# Editing a minibinder against a SnoaL-like polyketide cyclase

The target is a SnoaL-like polyketide cyclase from unclassified Chloroflexota.

Target sequence: MSGEENKALVRRYLDAISGKPKPTSILDQFLSDEILKRHIAETEFGFPNYEIIAEEMLADGDKVMVKVLIRGVHRGNFMGIPATGKQIEALGALIYTITNGKISDHWMLADSMTMMQQLGVIPVQEA

Starting binder: SFIEEQVERLARYLASQLDLNEKQKRRLRELVAETRKIARGPVIDAKKLHDNLDEIRDFFVEVAKEEGNKAMEKLTILLFAFRKHFQ

This is the structural model for those sequences.
């Protein structure tokens, strides 16, 4: 697939899930990456209908790199942290690998420092 | 880049919570420099980024263990696991 086709696939995927329920029937249309499906389910439980909004997208070969804005409200247990009711808003970087028209592998670095500060797990550091 | 900024921010925070000796400071600088090299390359290699981040995580976990700092050991693991979600 071309880089433009790969970017279009990722755009359709993010649009299908951002701010919405993320059932397996939708995820299976875009993902063959089983680890990613599990991560989404865990994250959706902690942050129902979380948003993931592409701000920048670059394609190179079978890779699509995305800068995203993540928003959500912490309403369920997530990684051992009981629901805080607090909102998160933070950036992330993603690299998706496309194989046979589906996302087959992923890499992510979310701004976990900002998120953990927003959730009250670690303090905001002073200058 | 965003990747470089986030790794540097994580490394700075964790280093501020622990007592690194000079050998450990040099090793940390090498690990973060590798992040920059990977992130600035013409093709970003996700496998190399994954391995590099795992090395940085393991570096801080080991420093925390040497100090007997269980809280920082757990927080380090959590911070590096947390980053993989929201996709």
């Amino acid at each position: 697939m071309s880089g433009e086709e790969n970017k279009a696939l990722v755009r359709r995927y993010l649009d299908a899930i951002s701010g919405k329920p993320k059932p397996t029937s939708i995820l299976d249309q875009f993902l063959s990456d089983e680890i990613l499906k599990r991560h989404i389910a865990e994250t959706e439980f902690g942050f129902p209908n979380y948003e993931i909004i592409a701000e920048e997208m670059l394609a190179d070969g079978d890779k699509v790199m995305v800068k995203v804005l993540i928003r959500g409200v912490h309403r369920g247990n997530f990684m051992g942290i009981p629901a805080t009711g607090k909102q998160i808003e933070a950036l992330g970087a993603l690299i998706y690998t496309i194989t046979n028209g589906k996302i087959s592998d992923h890499w992510m670095l979310a701004d976990s420092m900002t998120m953990m500060q927003q959730l009250g797990v670690i303090p905001v550091q002073e200058a | 880049s965003f990747i470089e900024e986030q790794v540097e921010r994580l490394a700075r925070y964790l280093a501020s919570q622990l007592d690194l000796n000079e050998k450990q400071k040099r090793r940390l600088r090498e690990l973060v420099a590798e992040t920059r090299k990977i992130a600035r390359g013409p093709v970003i290699d996700a496998k190399k980024l994954h391995d590099n981040l795992d090395e940085i995580r393991d570096f801080f976990v080991e420093v925390a263990k040497e100090e007997g700092n269980k809280a920082m050991e757990k927080l380090t693991i959590l911070l590096f696991a947390f980053r993989k979600h929201f996709q």

All structures here, and every gain, loss or tie in binding, are computed rather than measured.

## Design 1: L78S/Q87L

In the starting binder, Leu78 on helix 4 rests against target Met79, Ile81 and Met116. The binder's terminal Gln87 hydrogen-bonds through its backbone to target Tyr13 and Tyr50, and lies against Leu36, Leu94, His106 and Met108. With both replaced, predicted binding is far weaker. No reliable pose emerges, and neither edit can be singled out.

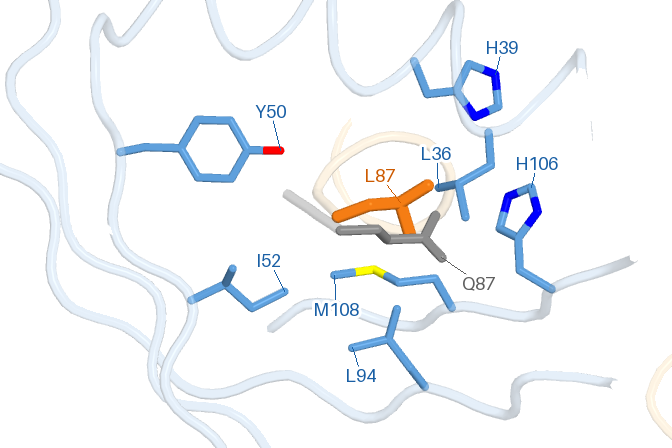
Q87L near target Leu36, Tyr50, Leu94 and His106, with the old side chain gray, the new one orange and target residues blue. Each close-up shows one of several predicted models, with close polar atoms joined by dashes; the description keeps to bonds found in a majority of the models.

## Design 2: H85F

Binder His85, in the tail after helix 4, touches target His39, Thr43, Phe78 and Met79 and hydrogen-bonds to Glu42. The edit is expected to enhance affinity. Phe85 gives up that bond but contacts target His39, Glu42, Phe78 and Met79, while binder Gln87 gains a hydrogen bond to target His106. A greasier ring probably suits the phenylalanine and methionine beside it. This becomes the running best.

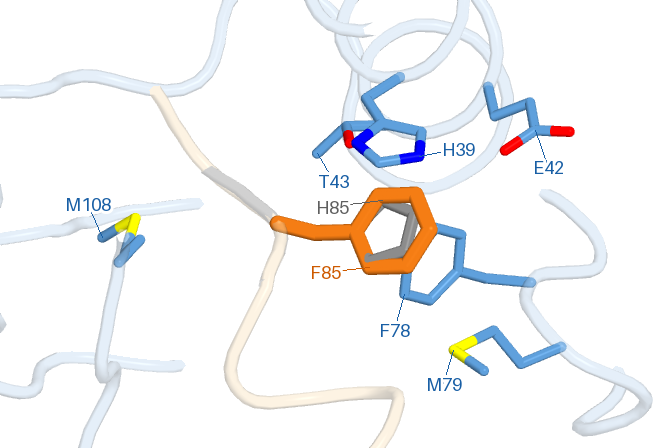
H85F beside target His39, Glu42, Phe78 and Met79.

## Design 3: Q87L

The binder's Gln87, now bonded to target His106 as well as Tyr13 and Tyr50, is changed alone. The design badly underperforms the running best in silico. Leu87 finds target Ile52, Ile70, Leu94 and Met108 but makes none of those hydrogen bonds. Leucine may draw the terminus toward hydrophobic neighbors and away from its polar anchors.

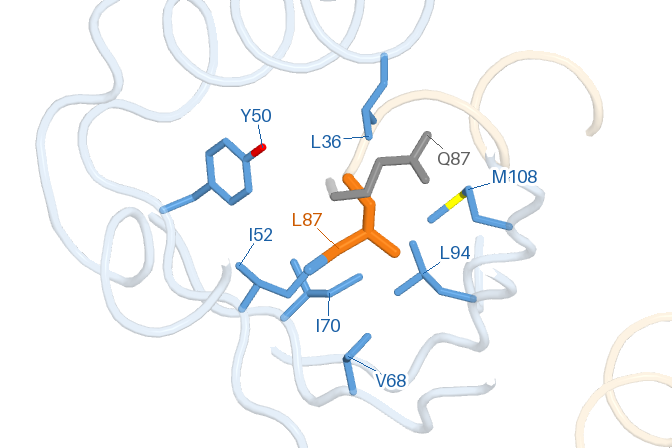
Q87L among target Ile52, Ile70, Leu94 and Met108.

## Design 4: L75K

Leu75, on binder helix 4, leans against target Ile122. Lysine here is predicted to bind much worse. It still reaches Ile122, but contacts vanish elsewhere, including binder Arg9 with target Gln117 and binder Phe86 with target Phe78. The local contacts do not explain so large a drop.

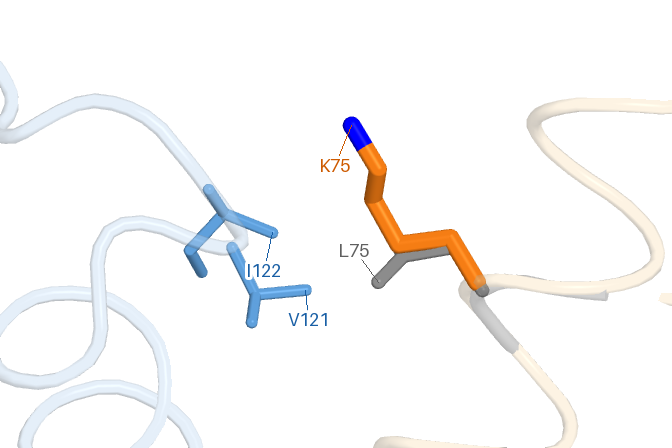
L75K next to target Val121 and Ile122.

## Design 5: L49I

On binder helix 3, Leu49 sits against target Trp107. Swapping it for its isomer is expected to reduce affinity sharply, and the binder can no longer be placed with confidence. Isoleucine branches closer to the backbone, which could disturb the helix or its fit against the tryptophan.

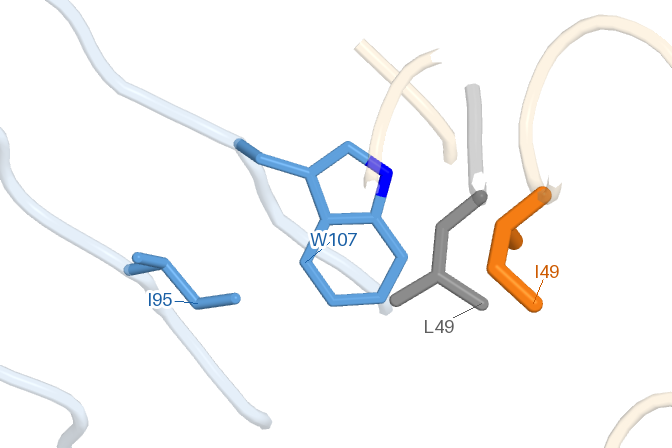
L49I near target Ile95 and Trp107.

## Design 6: R83M

Binder Arg83, at the end of helix 4, hydrogen-bonds to the backbone of target Met108, touches Leu109 and pairs backbone to backbone with Ala110. Predicted binding is much weaker with methionine. Met83 keeps the Leu109 and Ala110 contacts but loses the Met108 bond, and binder Phe86 leaves target Tyr50. Binder His50 gains a bond to target Trp107. The lost bond may matter in this setting, though the changes are too scattered to be sure.

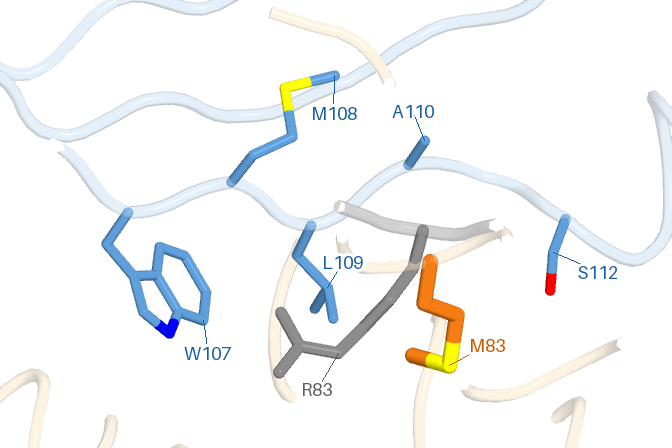
R83M alongside target Met108, Leu109 and Ala110.

## Design 7: F82Y

Phe82, on binder helix 4, nestles among target Phe78, Met79, Ser112, Met115, Met116 and Leu119. The tyrosine variant underperforms in silico. Its ring contacts only target Phe78 and Met108, and neighboring binder Arg83 loses its bonds to the target backbone. The hydroxyl probably fits poorly in this largely nonpolar pocket, displacing the ring.

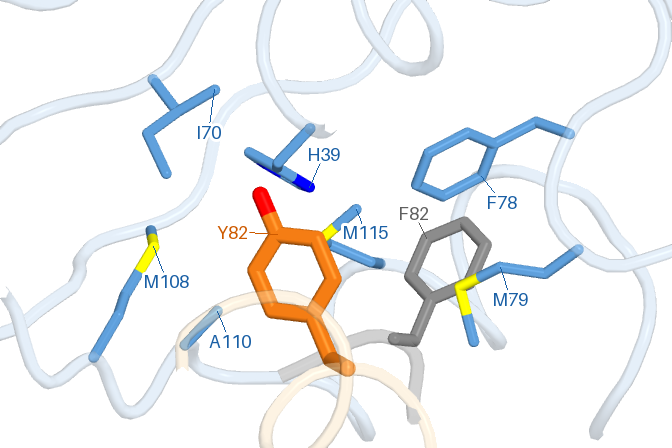
F82Y with target Phe78, Met79, Met108 and Met115.

## Design 8: L78S/R83M

In the running best, binder Leu78 touches target Met79 and Met116, and binder Arg83 engages target Met108, Leu109 and Ala110. The pair of edits is predicted to bind better, and both are carried forward. Ser78 hydrogen-bonds to the backbone of target Met79 and touches Ile81, while Met83 retains Leu109 and Ala110. Binder Phe82 now also reaches target Phe47 and Ile81, so the smaller serine may let the helix settle closer. R83M alone fared badly and L78S is untested alone, so the credit belongs to the combination.

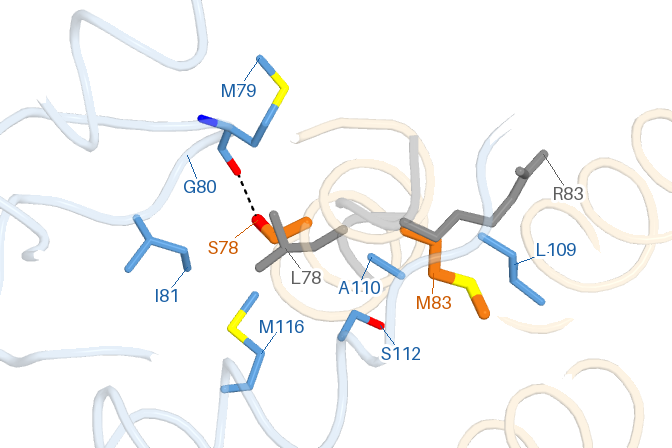
L78S/R83M with target Met79, Ile81, Leu109 and Ala110.

## Design 9: F86R

In the binder's tail, Phe86 is surrounded by target Thr43, Phe47, Tyr50, Ile70, Phe78, Ile88 and Met115. A large loss of affinity is predicted for arginine. Arg86 touches only target His39, and the flanking binder residues, Phe85 and Gln87, shed contacts too. The charge apparently stays out of this aromatic pocket and unsettles the whole tail.

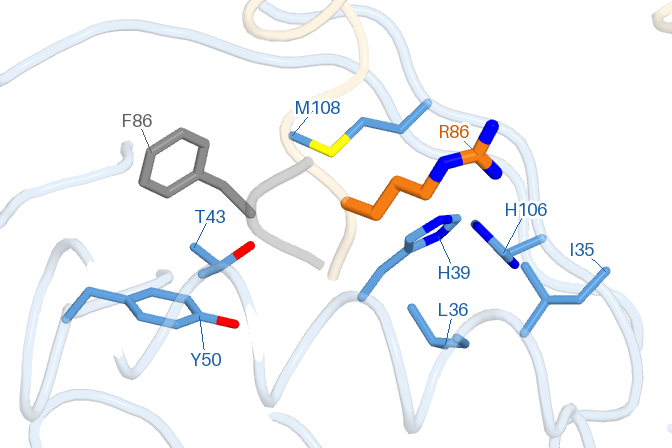
F86R near target His39, Thr43 and Tyr50.

## Design 10: A46K/M83R

Ala46, on binder helix 3, touches target Trp107, while binder Met83 meets target Leu109 and Ala110. This design falls far short of the running best in silico. Lys46 keeps Trp107 and adds a salt bridge to target Asp105, but the restored Arg83 does not recover its bond to target Met108. Binder Ser78 and Phe82 both lose target Ile81, suggesting a looser helix 4, though either edit could be responsible.

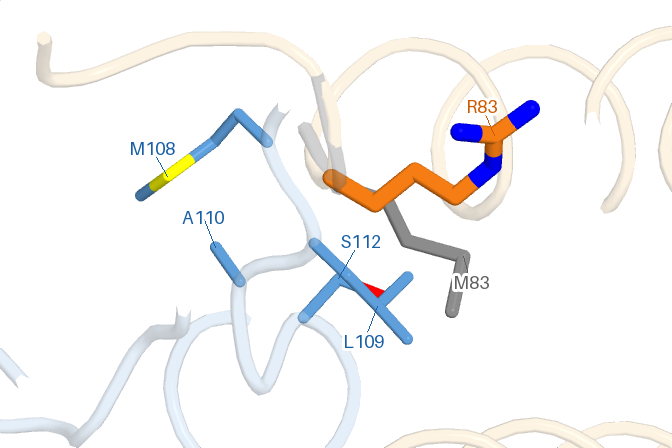
M83R beside target Met108, Leu109 and Ala110.

## Design 11: F2Y

Near the start of binder helix 1, Phe2 lies across target Leu91, Gly92 and Ala93. Predicted binding is essentially unchanged, so the running best stands. The pose shifts, with Tyr2 contacting target Leu109 and hydrogen-bonding to Asp111, while binder Arg9 loses its salt bridge to that aspartate. The gains and losses seem to cancel.

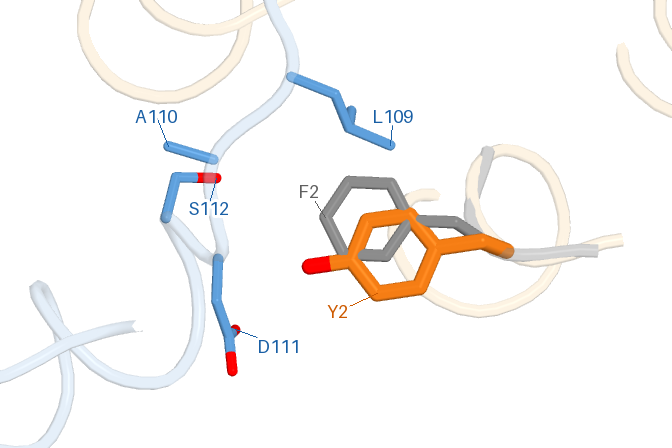
F2Y near target Leu109 and Asp111, with the old binder laid onto the new pose.

## Design 12: F82Q

Binder Phe82 now fills a pocket formed by target Phe47, Phe78, Met79, Ile81, Met115, Met116 and Leu119. Glutamine is expected to reduce affinity severely, and it yields no dependable pose. A polar amide is presumably a poor substitute for a ring in such hydrophobic surroundings.

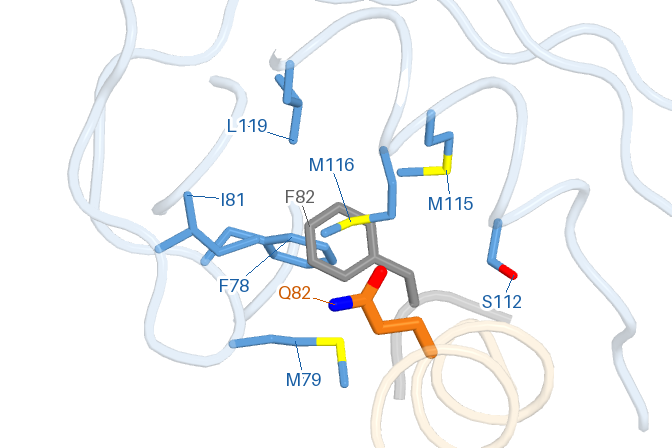
F82Q amid target Phe78, Met79, Met115, Met116 and Leu119.

## Design 13: L79F

Leu79, on binder helix 4, makes a backbone hydrogen bond to target Ser112 and also touches Met113, Met116 and Ile122. With phenylalanine, the design is predicted to bind worse. Phe79 preserves all these contacts, but binder Leu75 loses target Ile122. The larger ring may crowd its neighbor without adding a new partner.

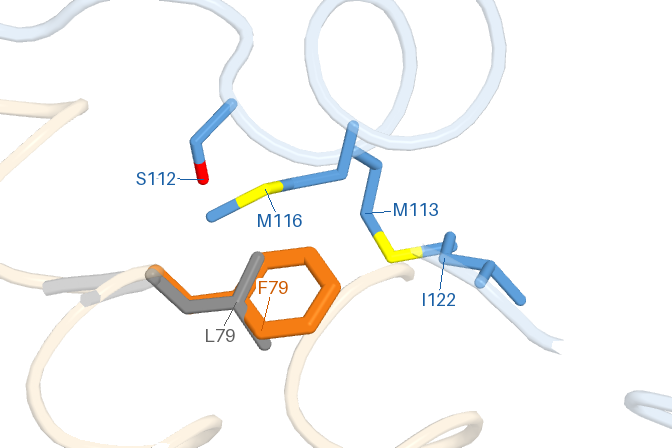
L79F against target Ser112, Met113, Met116 and Ile122.

## Design 14: I3F/L75E

Ile3, on binder helix 1, contacts target Trp107 and Leu109, and binder Leu75 contacts target Ile122. The design roughly ties with the running best in silico and is not kept. In a shifted pose, Phe3 holds only Leu109, Glu75 grazes target Val121, and binder Phe2 leaves its strand. New contacts, such as binder Tyr13 with target Pro123, may compensate. Unlike the lysine earlier, a charge at binder position 75 is tolerated here, at least alongside I3F.

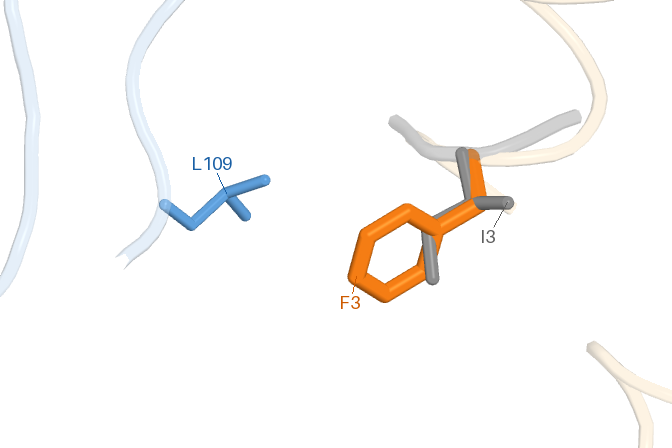
I3F beside target Leu109, with the old binder laid onto the new pose.

## Design 15: F82W

This edit puts a larger ring at binder Phe82, in the pocket lined by target Phe47, Phe78 and Met115. Predicted binding is weaker. Trp82 keeps the pocket contacts, adds target His74 and hydrogen-bonds to the backbone of target Phe78 and Met79, while binder Phe85 loses target Glu42. The extra contacts do not account for the decline, but the indole may be too bulky to sit comfortably.

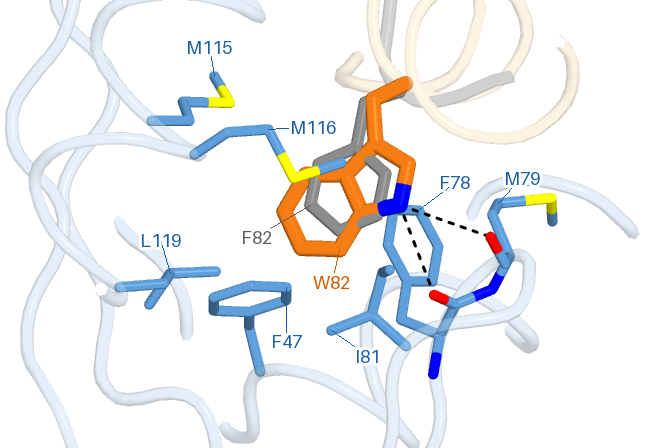
F82W among target Phe47, Phe78, Met79 and Met115.

## Design 16: S78P

Binder Ser78 hydrogen-bonds to the backbone of target Met79 and touches Ile81. Proline is predicted to bind far worse, with no trustworthy pose. It lacks both the hydroxyl and the backbone NH, so it probably forfeits the bond and distorts helix 4 just ahead of binder Phe82.

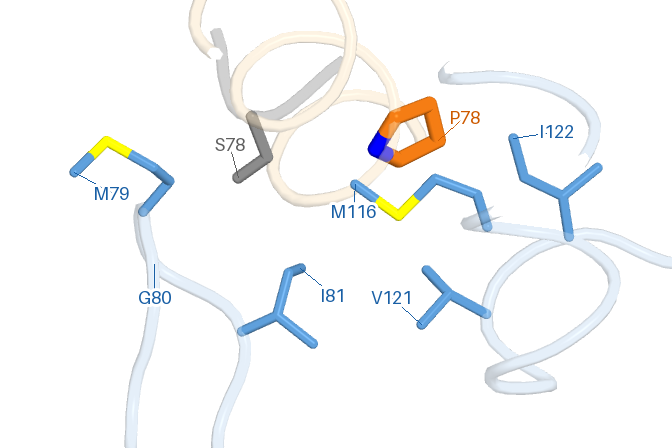
S78P near target Met79, Gly80 and Ile81, with the variant laid onto the earlier design's pose.

## Design 17: F82M

Here a flexible chain replaces the ring of binder Phe82, whose partners include target Phe47, Met79, Ile81 and Leu119. The edit is expected to reduce affinity. Met82 reaches only target Phe78, Ser112, Met115 and Met116, and binder Ser78 and Ala81 lose contacts nearby. Taken with the other substitutions, this suggests the pocket needs phenylalanine's size and shape as well as its hydrophobicity.

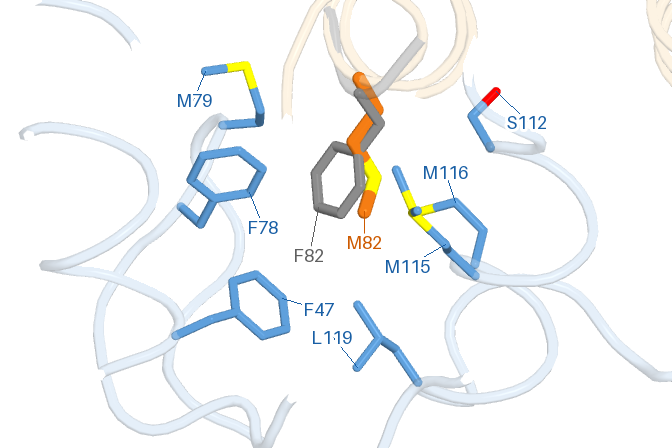
F82M with target Phe78, Ser112, Met115 and Met116.

## Design 18: L10N

Leu10, on binder helix 1, only brushes target Ser112 and Met113. Asparagine outperforms it in silico and is kept. Asn10 hydrogen-bonds to Ser112, and binder Gln87 gains a bond to target His39, although binder Leu79 loses target Ile122. An amide that pairs with the serine likely serves better than a leucine with little to pack against.

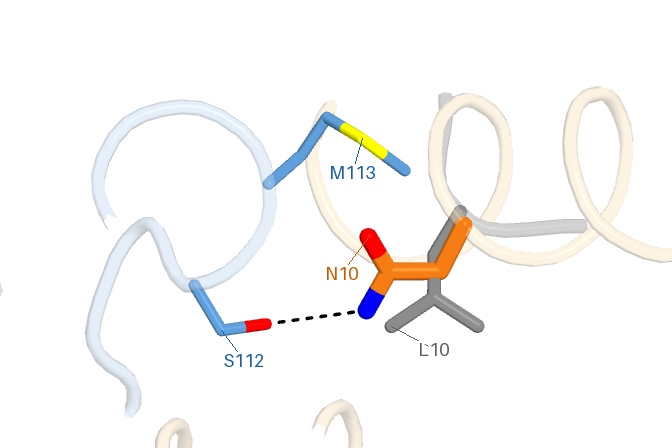
L10N next to target Ser112 and Met113.

## The final design

Design 18 is the best overall, carrying L10N/L78S/R83M/H85F. Its modelled interface is confident, and it is predicted to bind far better than the starting binder.

Final binder: SFIEEQVERNARYLASQLDLNEKQKRRLRELVAETRKIARGPVIDAKKLHDNLDEIRDFFVEVAKEEGNKAMEKLTISLFAFMKFFQ

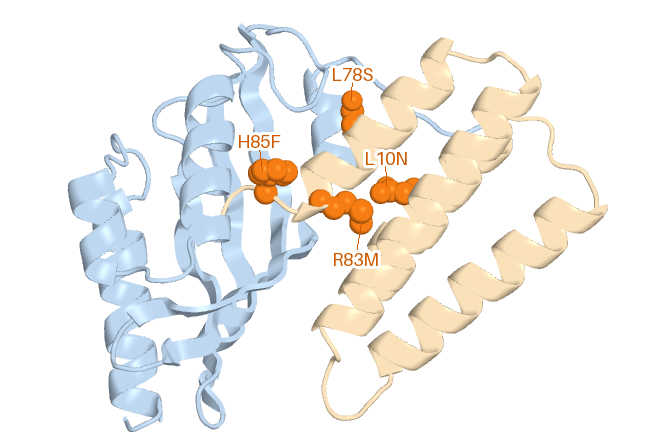
The final complex, with the target pale blue, the binder pale orange and side chains that differ from the start as orange spheres.

## What the predictions favor for this target

The interface is carried mainly by the end of binder helix 4 and its tail. The predictions favor phenylalanine at binder positions 82 and 86, in the hydrophobic pockets around target Phe47, Phe78 and Met115, and at 85, beside target His39 and Met79. Binder position 87 favors glutamine, which holds the terminus among target Tyr13, His39, Tyr50 and His106.

Around this core, the binder does best with serine at 78, bonded to the target backbone, together with methionine at 83, and with asparagine at 10 facing target Ser112. Leucine remains the choice at binder positions 49, against target Trp107, and 79, against target Met113 and Met116. Binder positions 2 and 3 appear more forgiving.

The binder changes to avoid are polar, larger or more flexible replacements at 82, arginine at 86, leucine at 87, proline at 78, isoleucine at 49, phenylalanine at 79, lysine at 75, and methionine at 83 without serine at 78. An added salt bridge or hydrogen bond does not by itself mean stronger predicted binding, especially when neighboring contacts give way.